# Side-chain swaps in a minibinder designed against a Pinibacter colicin immunity protein

Target, a colicin immunity protein from Pinibacter (possibly a single domain): MLEYFGLIEKRMIINKLKKLLNNALISSREERILIIKEFQHAVWEDDSIEDENINDILTDAAYIFDFYEPNEEWRKEDPSYYGDERLIKEITQALQKLE

Starting minibinder, 78 residues: MEEKISSKRIRILEKKLRYRFDSLVVRAEPALRRWLKSKGFSEEEIEYYTEIFIEEMKEYFERIIEEVVEEAIKEEEQ

The site on the target was largely helical and rich in acidic residues, including Glu52, Asp56, Asp60, Asp66 and Glu69. Among them lay the aromatic rings of Trp44, Tyr63, Phe67, Trp74 and Tyr81. The binder addressed this surface with its first helix.

Nothing here was measured: all structures and binding effects were predicted computationally. Each mutant was made from the best binder so far, the incumbent, and compared with it.

## The middle of the binding helix

S23F left predicted binding essentially unchanged. The binder's Ser23 had hydrogen-bonded to target Asp66, whereas phenylalanine rested against Asp66 and Phe67. Binder Lys8, Arg9 and Lys15 gained contacts, but Val26 lost its hold on target Asp66 and Tyr81. Gains and losses may have cancelled, and the starting design remained the incumbent.

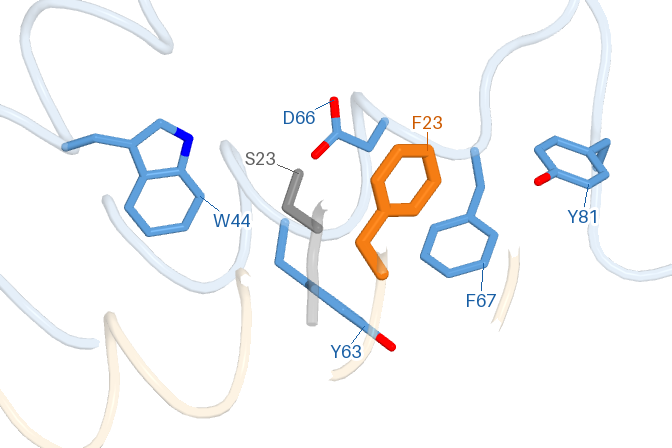
S23F near target Asp66 and Phe67, with the old side chain gray, the new one orange and target residues blue. The close-ups each come from a single predicted structure, whose polar contacts are dashed; the description keeps to bonds found in a majority of the models.

R20Y was predicted to be harmless but brought no advantage. Tyrosine lay against target Trp44, as arginine had, while giving up a salt bridge to Glu45. That ion pair appeared dispensable in this background, and the swap was set aside.

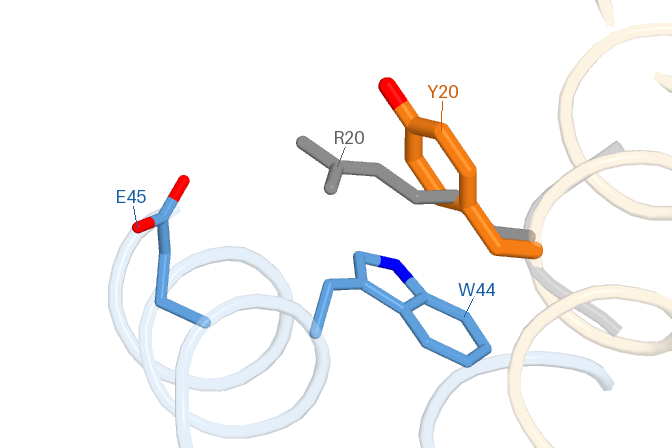
R20Y beside target Trp44 and Glu45.

The pair Y19H and R27Y underperformed in silico. Binder Tyr19 had touched target Trp44, Thr59 and Tyr63 and hydrogen-bonded to Asp60. Arg27 had engaged the target's Asp66 backbone and formed a salt bridge with Glu69. The mutant could not be placed reliably on the target, and the loss could not be assigned to either swap alone.

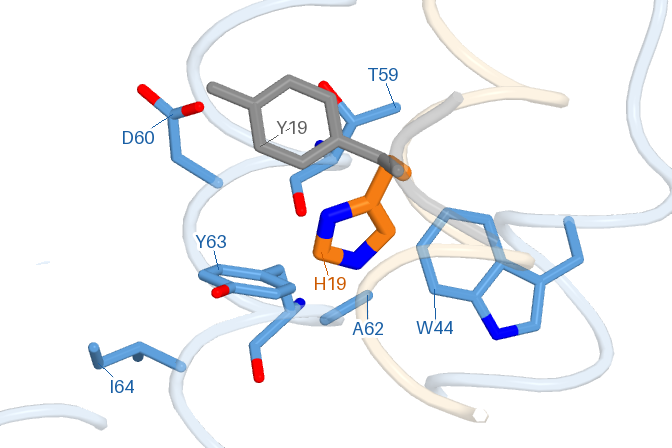
Y19H near target Trp44, Thr59, Asp60 and Tyr63, with the mutant overlaid on the earlier pose.

With V26I, the design fared about the same in silico. Like valine, isoleucine nestled among target Tyr63, Phe67 and Tyr81 and made a backbone hydrogen bond to Tyr81, although it no longer touched Asp66. This aromatic patch seemed to accept an extra methylene group without rewarding it, so valine stayed.

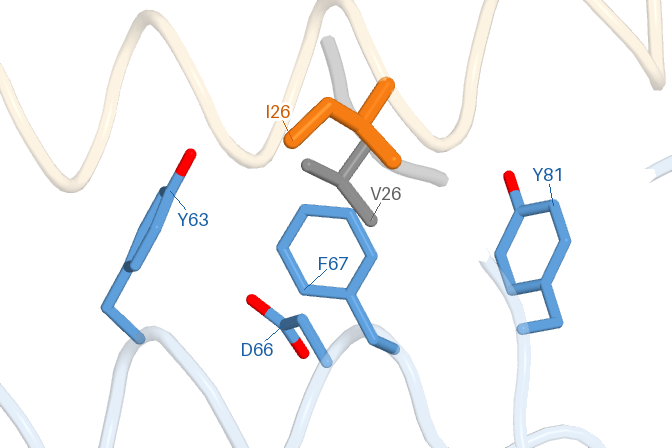
V26I among target Tyr63, Asp66, Phe67 and Tyr81.

S23A gave a better predicted binder, which became the incumbent. Alanine exchanged the serine's hydrogen bond for simple packing against target Asp66. Elsewhere, binder Lys8 reached target Glu52, Lys15 paired with Asp60, and Asp22 hydrogen-bonded to Tyr63, while Val26 and Arg27 lost some packing. Alanine favors helices and may have let this one sit more closely. Similar gains had accompanied the neutral swaps S23F and V26I, however, so the new contacts were not a full explanation.

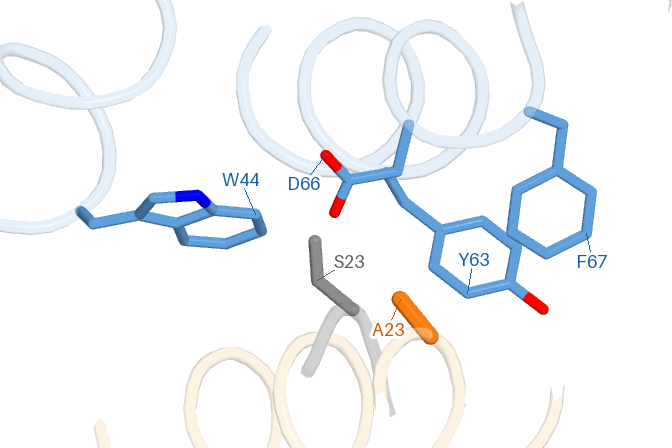
S23A near target Trp44, Tyr63, Asp66 and Phe67.

When R20Y was repeated in the Ala23 background, the modelled interface deteriorated sharply. Arg20 now rested only on target Trp44, and the tyrosine mutant found no dependable binding position. The contacts did not reveal why a previously tolerated swap had become costly, but its effect evidently depended on the surrounding sequence.

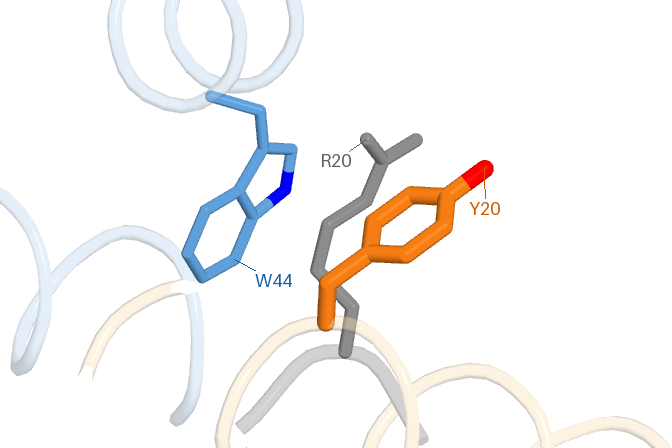
R20Y beside target Trp44.

R27Q together with R34E was expected to reduce affinity greatly. Binder Arg27 had hydrogen-bonded to the backbone of target Asp66 and Tyr68, paired with Glu69 and leaned on Tyr81. Arg34 had lain against target Trp74 and paired with Glu77. The mutant yielded no trustworthy complex. Removing both positive charges and adding a negative one probably suited this acidic surface poorly, although the swaps were not separated.

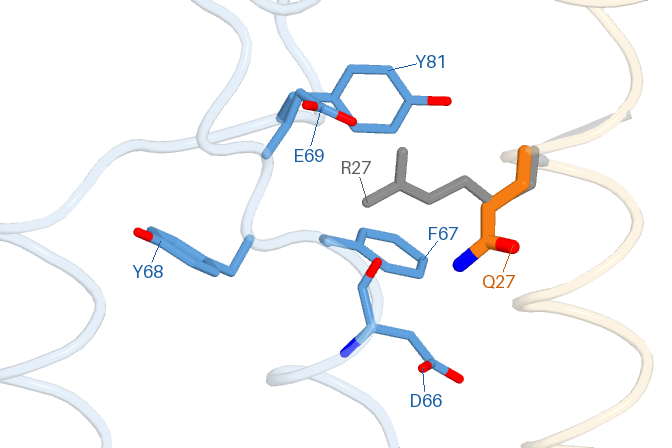
R27Q near target Asp66, Tyr68, Glu69 and Tyr81, with the mutant superimposed on the earlier pose.

Y19E produced a far poorer predicted binder. The tyrosine had spanned target Trp44, Thr59, Asp60 and Tyr63, and with glutamate the binding mode became uncertain. A likely cause was the placement of a carboxylate beside target Asp60, where there had been a hydrogen-bond donor.

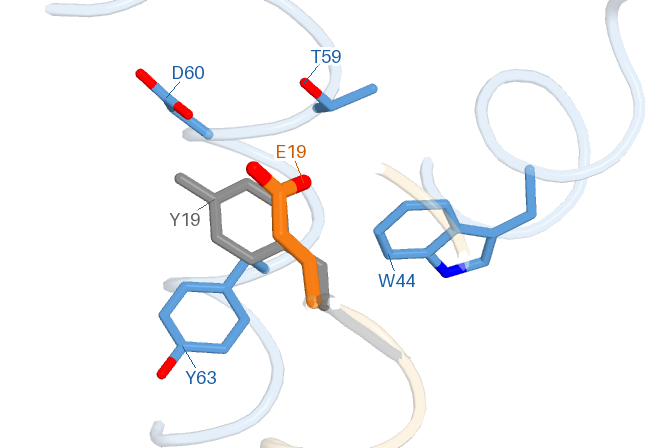
Y19E near target Trp44, Thr59, Asp60 and Tyr63, with the mutant laid onto the earlier pose.

## The edge near target Glu50 and Glu52

K8V outperformed the incumbent in silico and replaced it. Lysine had packed against target Glu52 without a salt bridge, and valine only grazed Glu50 and Glu52. Further along the helix, binder Lys15 gained a hydrogen bond to target Thr59. Any benefit may have been indirect, since the valine itself made so little contact. An acidic neighbor did not, by itself, make lysine the best choice.

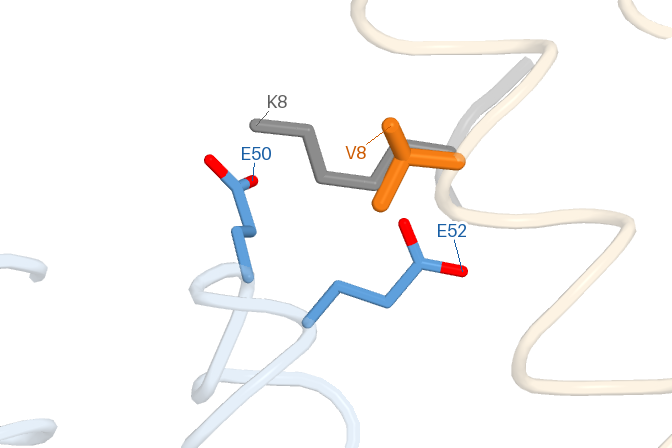
K8V near target Glu50 and Glu52.

## Opposite target Trp44 and Tyr63

R20S was predicted to be very harmful. Serine scarcely reached target Trp44, against which the long arginine side chain had lain. Binder Pro30 also lost contact with target Glu77, while Val26 regained Tyr81. Lost packing on the tryptophan may have contributed, but size alone could not account for this position, given the second result with tyrosine.

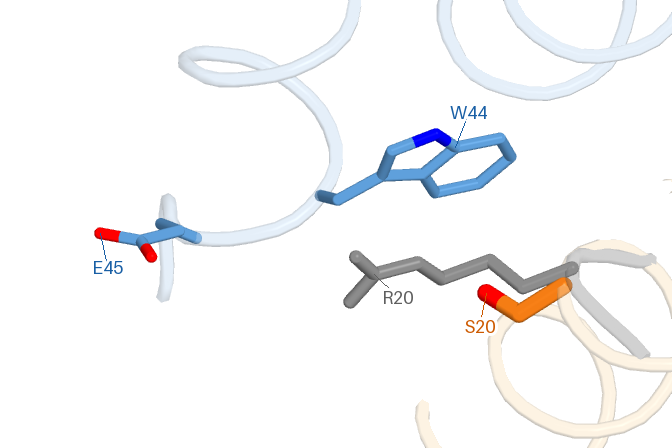
R20S beside target Trp44 and Glu45.

D22S also underperformed by a wide margin in silico. Serine kept both the hydrogen bond and the packing that aspartate had made with target Tyr63, and the shifts at binder Val26 and Pro30 matched those seen with R20S. These contacts did not explain so large a loss. The carboxylate may have mattered in some other way.

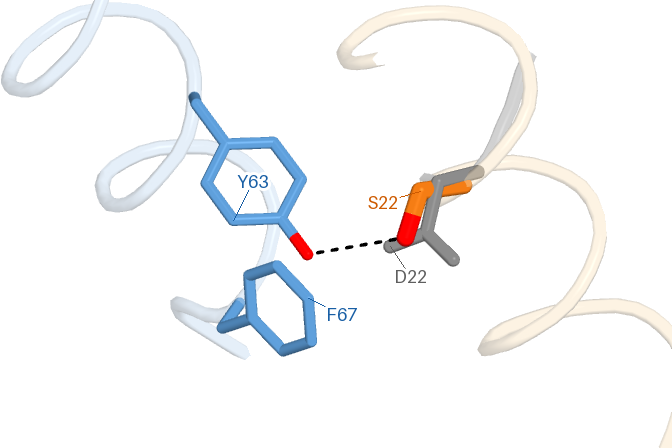
D22S beside target Tyr63 and Phe67.

Combining R20L with D22F made the modelled interface deteriorate severely. Leucine still met target Trp44 and phenylalanine still met Tyr63, but the hydrogen bond to Tyr63 disappeared, as did the contact between binder Pro30 and target Glu77. Neither swap could be singled out. As a pair, hydrophobic side chains did not substitute for the charged ones, even opposite aromatic rings.

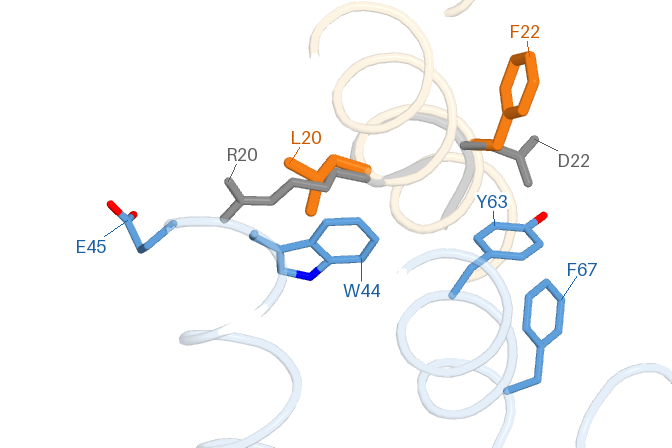
R20L and D22F near target Trp44, Glu45, Tyr63 and Phe67.

## The edge near target Glu77 and Tyr81

The double swap E29R and P30G was expected to enhance affinity, and both changes were carried forward. Neither glutamate nor arginine at binder position 29 touched the target consistently. Pro30 had rested on target Glu77 and Tyr81, whereas glycine just brushed Glu77. Binder Val26 regained packing on Tyr81 but lost its backbone hydrogen bond to it. The charge reversal may have complemented the acidic target at a distance, or removing proline may have relaxed the helix. The mutant did not distinguish these possibilities.

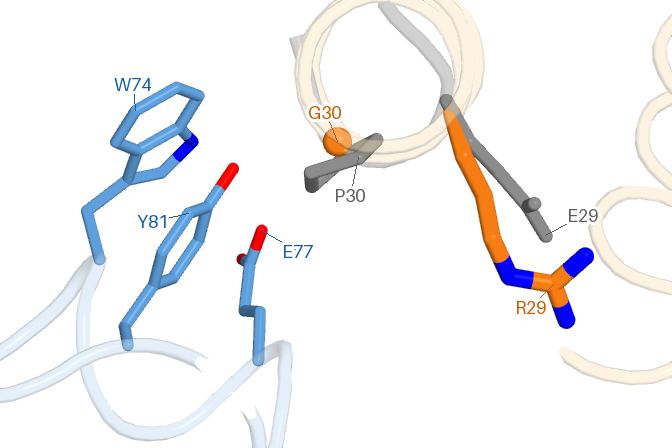
E29R and P30G in the region of target Trp74, Glu77 and Tyr81.

## The binding helix and its surrounding scaffold

Y19Q was predicted to be harmless, though no improvement, and was not kept. Glutamine preserved the hydrogen bond to target Asp60 and the packing on Thr59 and Tyr63, but lost Trp44. The aromatic ring therefore seemed optional here. The contrast with the similarly shaped glutamate, tested in an earlier background, suggested that a neutral donor suited this position and a negative charge did not.

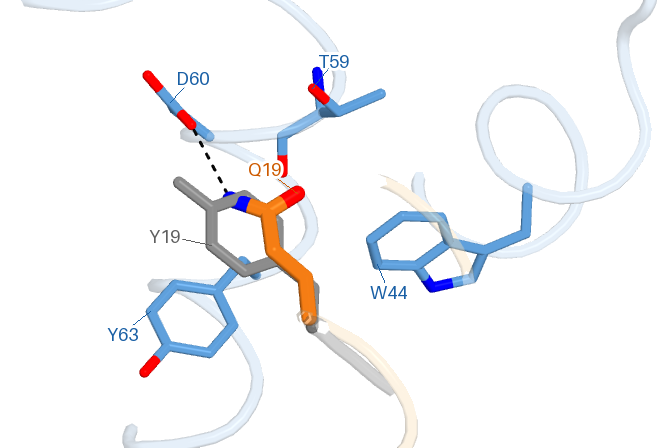
Y19Q among target Trp44, Thr59, Asp60 and Tyr63.

Y19Q paired with F61L likewise performed on a par with the incumbent in silico. Glutamine made the same contacts as before, and binder position 61, in the second helix, had no lasting contact with the target as either residue. Binder Lys15 lost its hydrogen bond to target Thr59 at no evident cost. Neither swap was adopted.

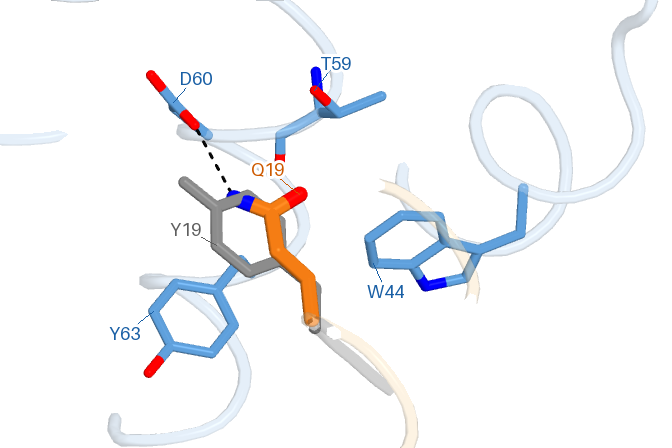
Y19Q in the double mutant, with target Trp44, Thr59, Asp60 and Tyr63.

M1V made no appreciable difference to predicted affinity, and methionine was retained. Both side chains lay at the binder's amino terminus without steadily touching the target, which probably accounted for the indifference.

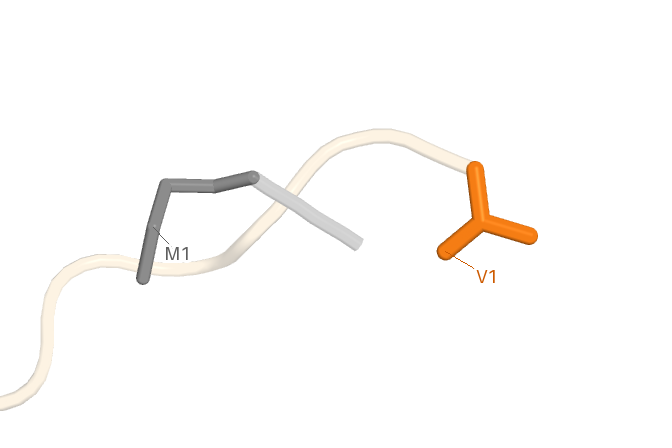
M1V with the old binder laid onto the new pose and no target residue close enough to draw.

R27P was a much poorer predicted binder and was discarded. Proline made only glancing contact with target Tyr81, forfeiting the arginine's salt bridge to Glu69 and its hydrogen bonds to the Asp66 and Tyr68 backbone. Binder Lys15 also lost its bond to target Thr59. The result agreed with both earlier mutants lacking Arg27, although proline may also have distorted the helix.

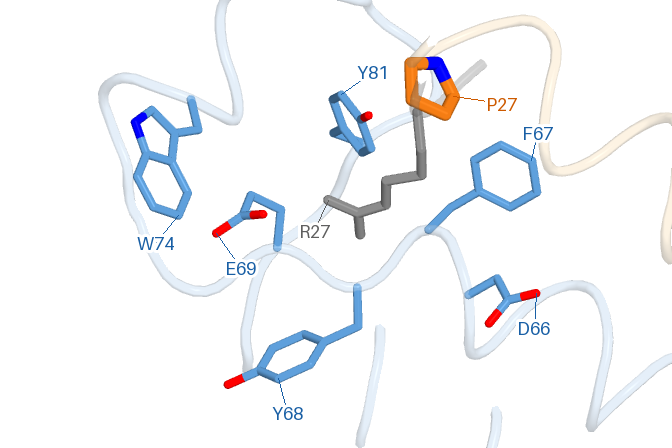
R27P near target Asp66, Tyr68, Glu69 and Tyr81.

## The interface as a whole

The best design carried K8V, S23A, E29R and P30G. It far outperformed the starting binder in silico, and its interface was modelled with confidence.

Final sequence: MEEKISSVRIRILEKKLRYRFDALVVRARGALRRWLKSKGFSEEEIEYYTEIFIEEMKEYFERIIEEVVEEAIKEEEQ

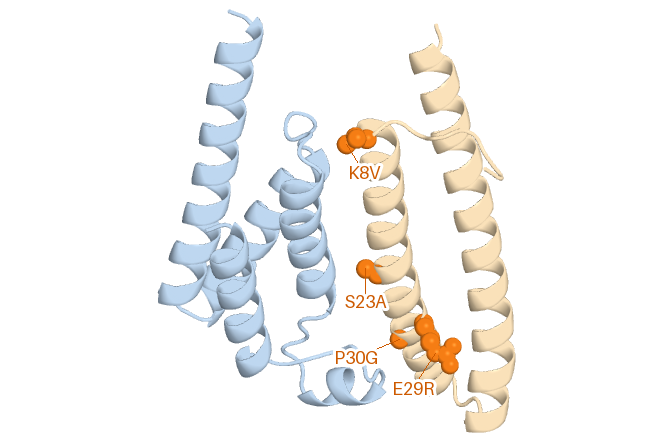
The final complex, with the target pale blue, the binder pale orange and side chains differing from the start as orange spheres.

The predictions favored a helix that met the target's acidic residues with long, basic side chains. Binder Arg27 had the most support, tying together target Glu69, Tyr81 and the nearby backbone, while Arg34 engaged Trp74 and Glu77. Binder Arg11 and Lys15 paired with target Glu52, Asp56 and Asp60, and Lys16 bound the backbone of Val43 and Asp46, although these three binder residues were never varied.

In the center, the models favored a neutral hydrogen-bond donor, tyrosine or glutamine, at binder position 19 opposite target Asp60. They preferred Arg20 against target Trp44, Asp22 against Tyr63, a small alanine at 23, and valine or isoleucine at 26 against Phe67 and Tyr81. At the edges, they favored Val8 and the combination of Arg29 with Gly30. They argued against a negative charge at 19, proline at 27, stripping the positive charges from 27 and 34 together, and replacing Arg20 or Asp22, even when the substitute appeared to keep the same contacts.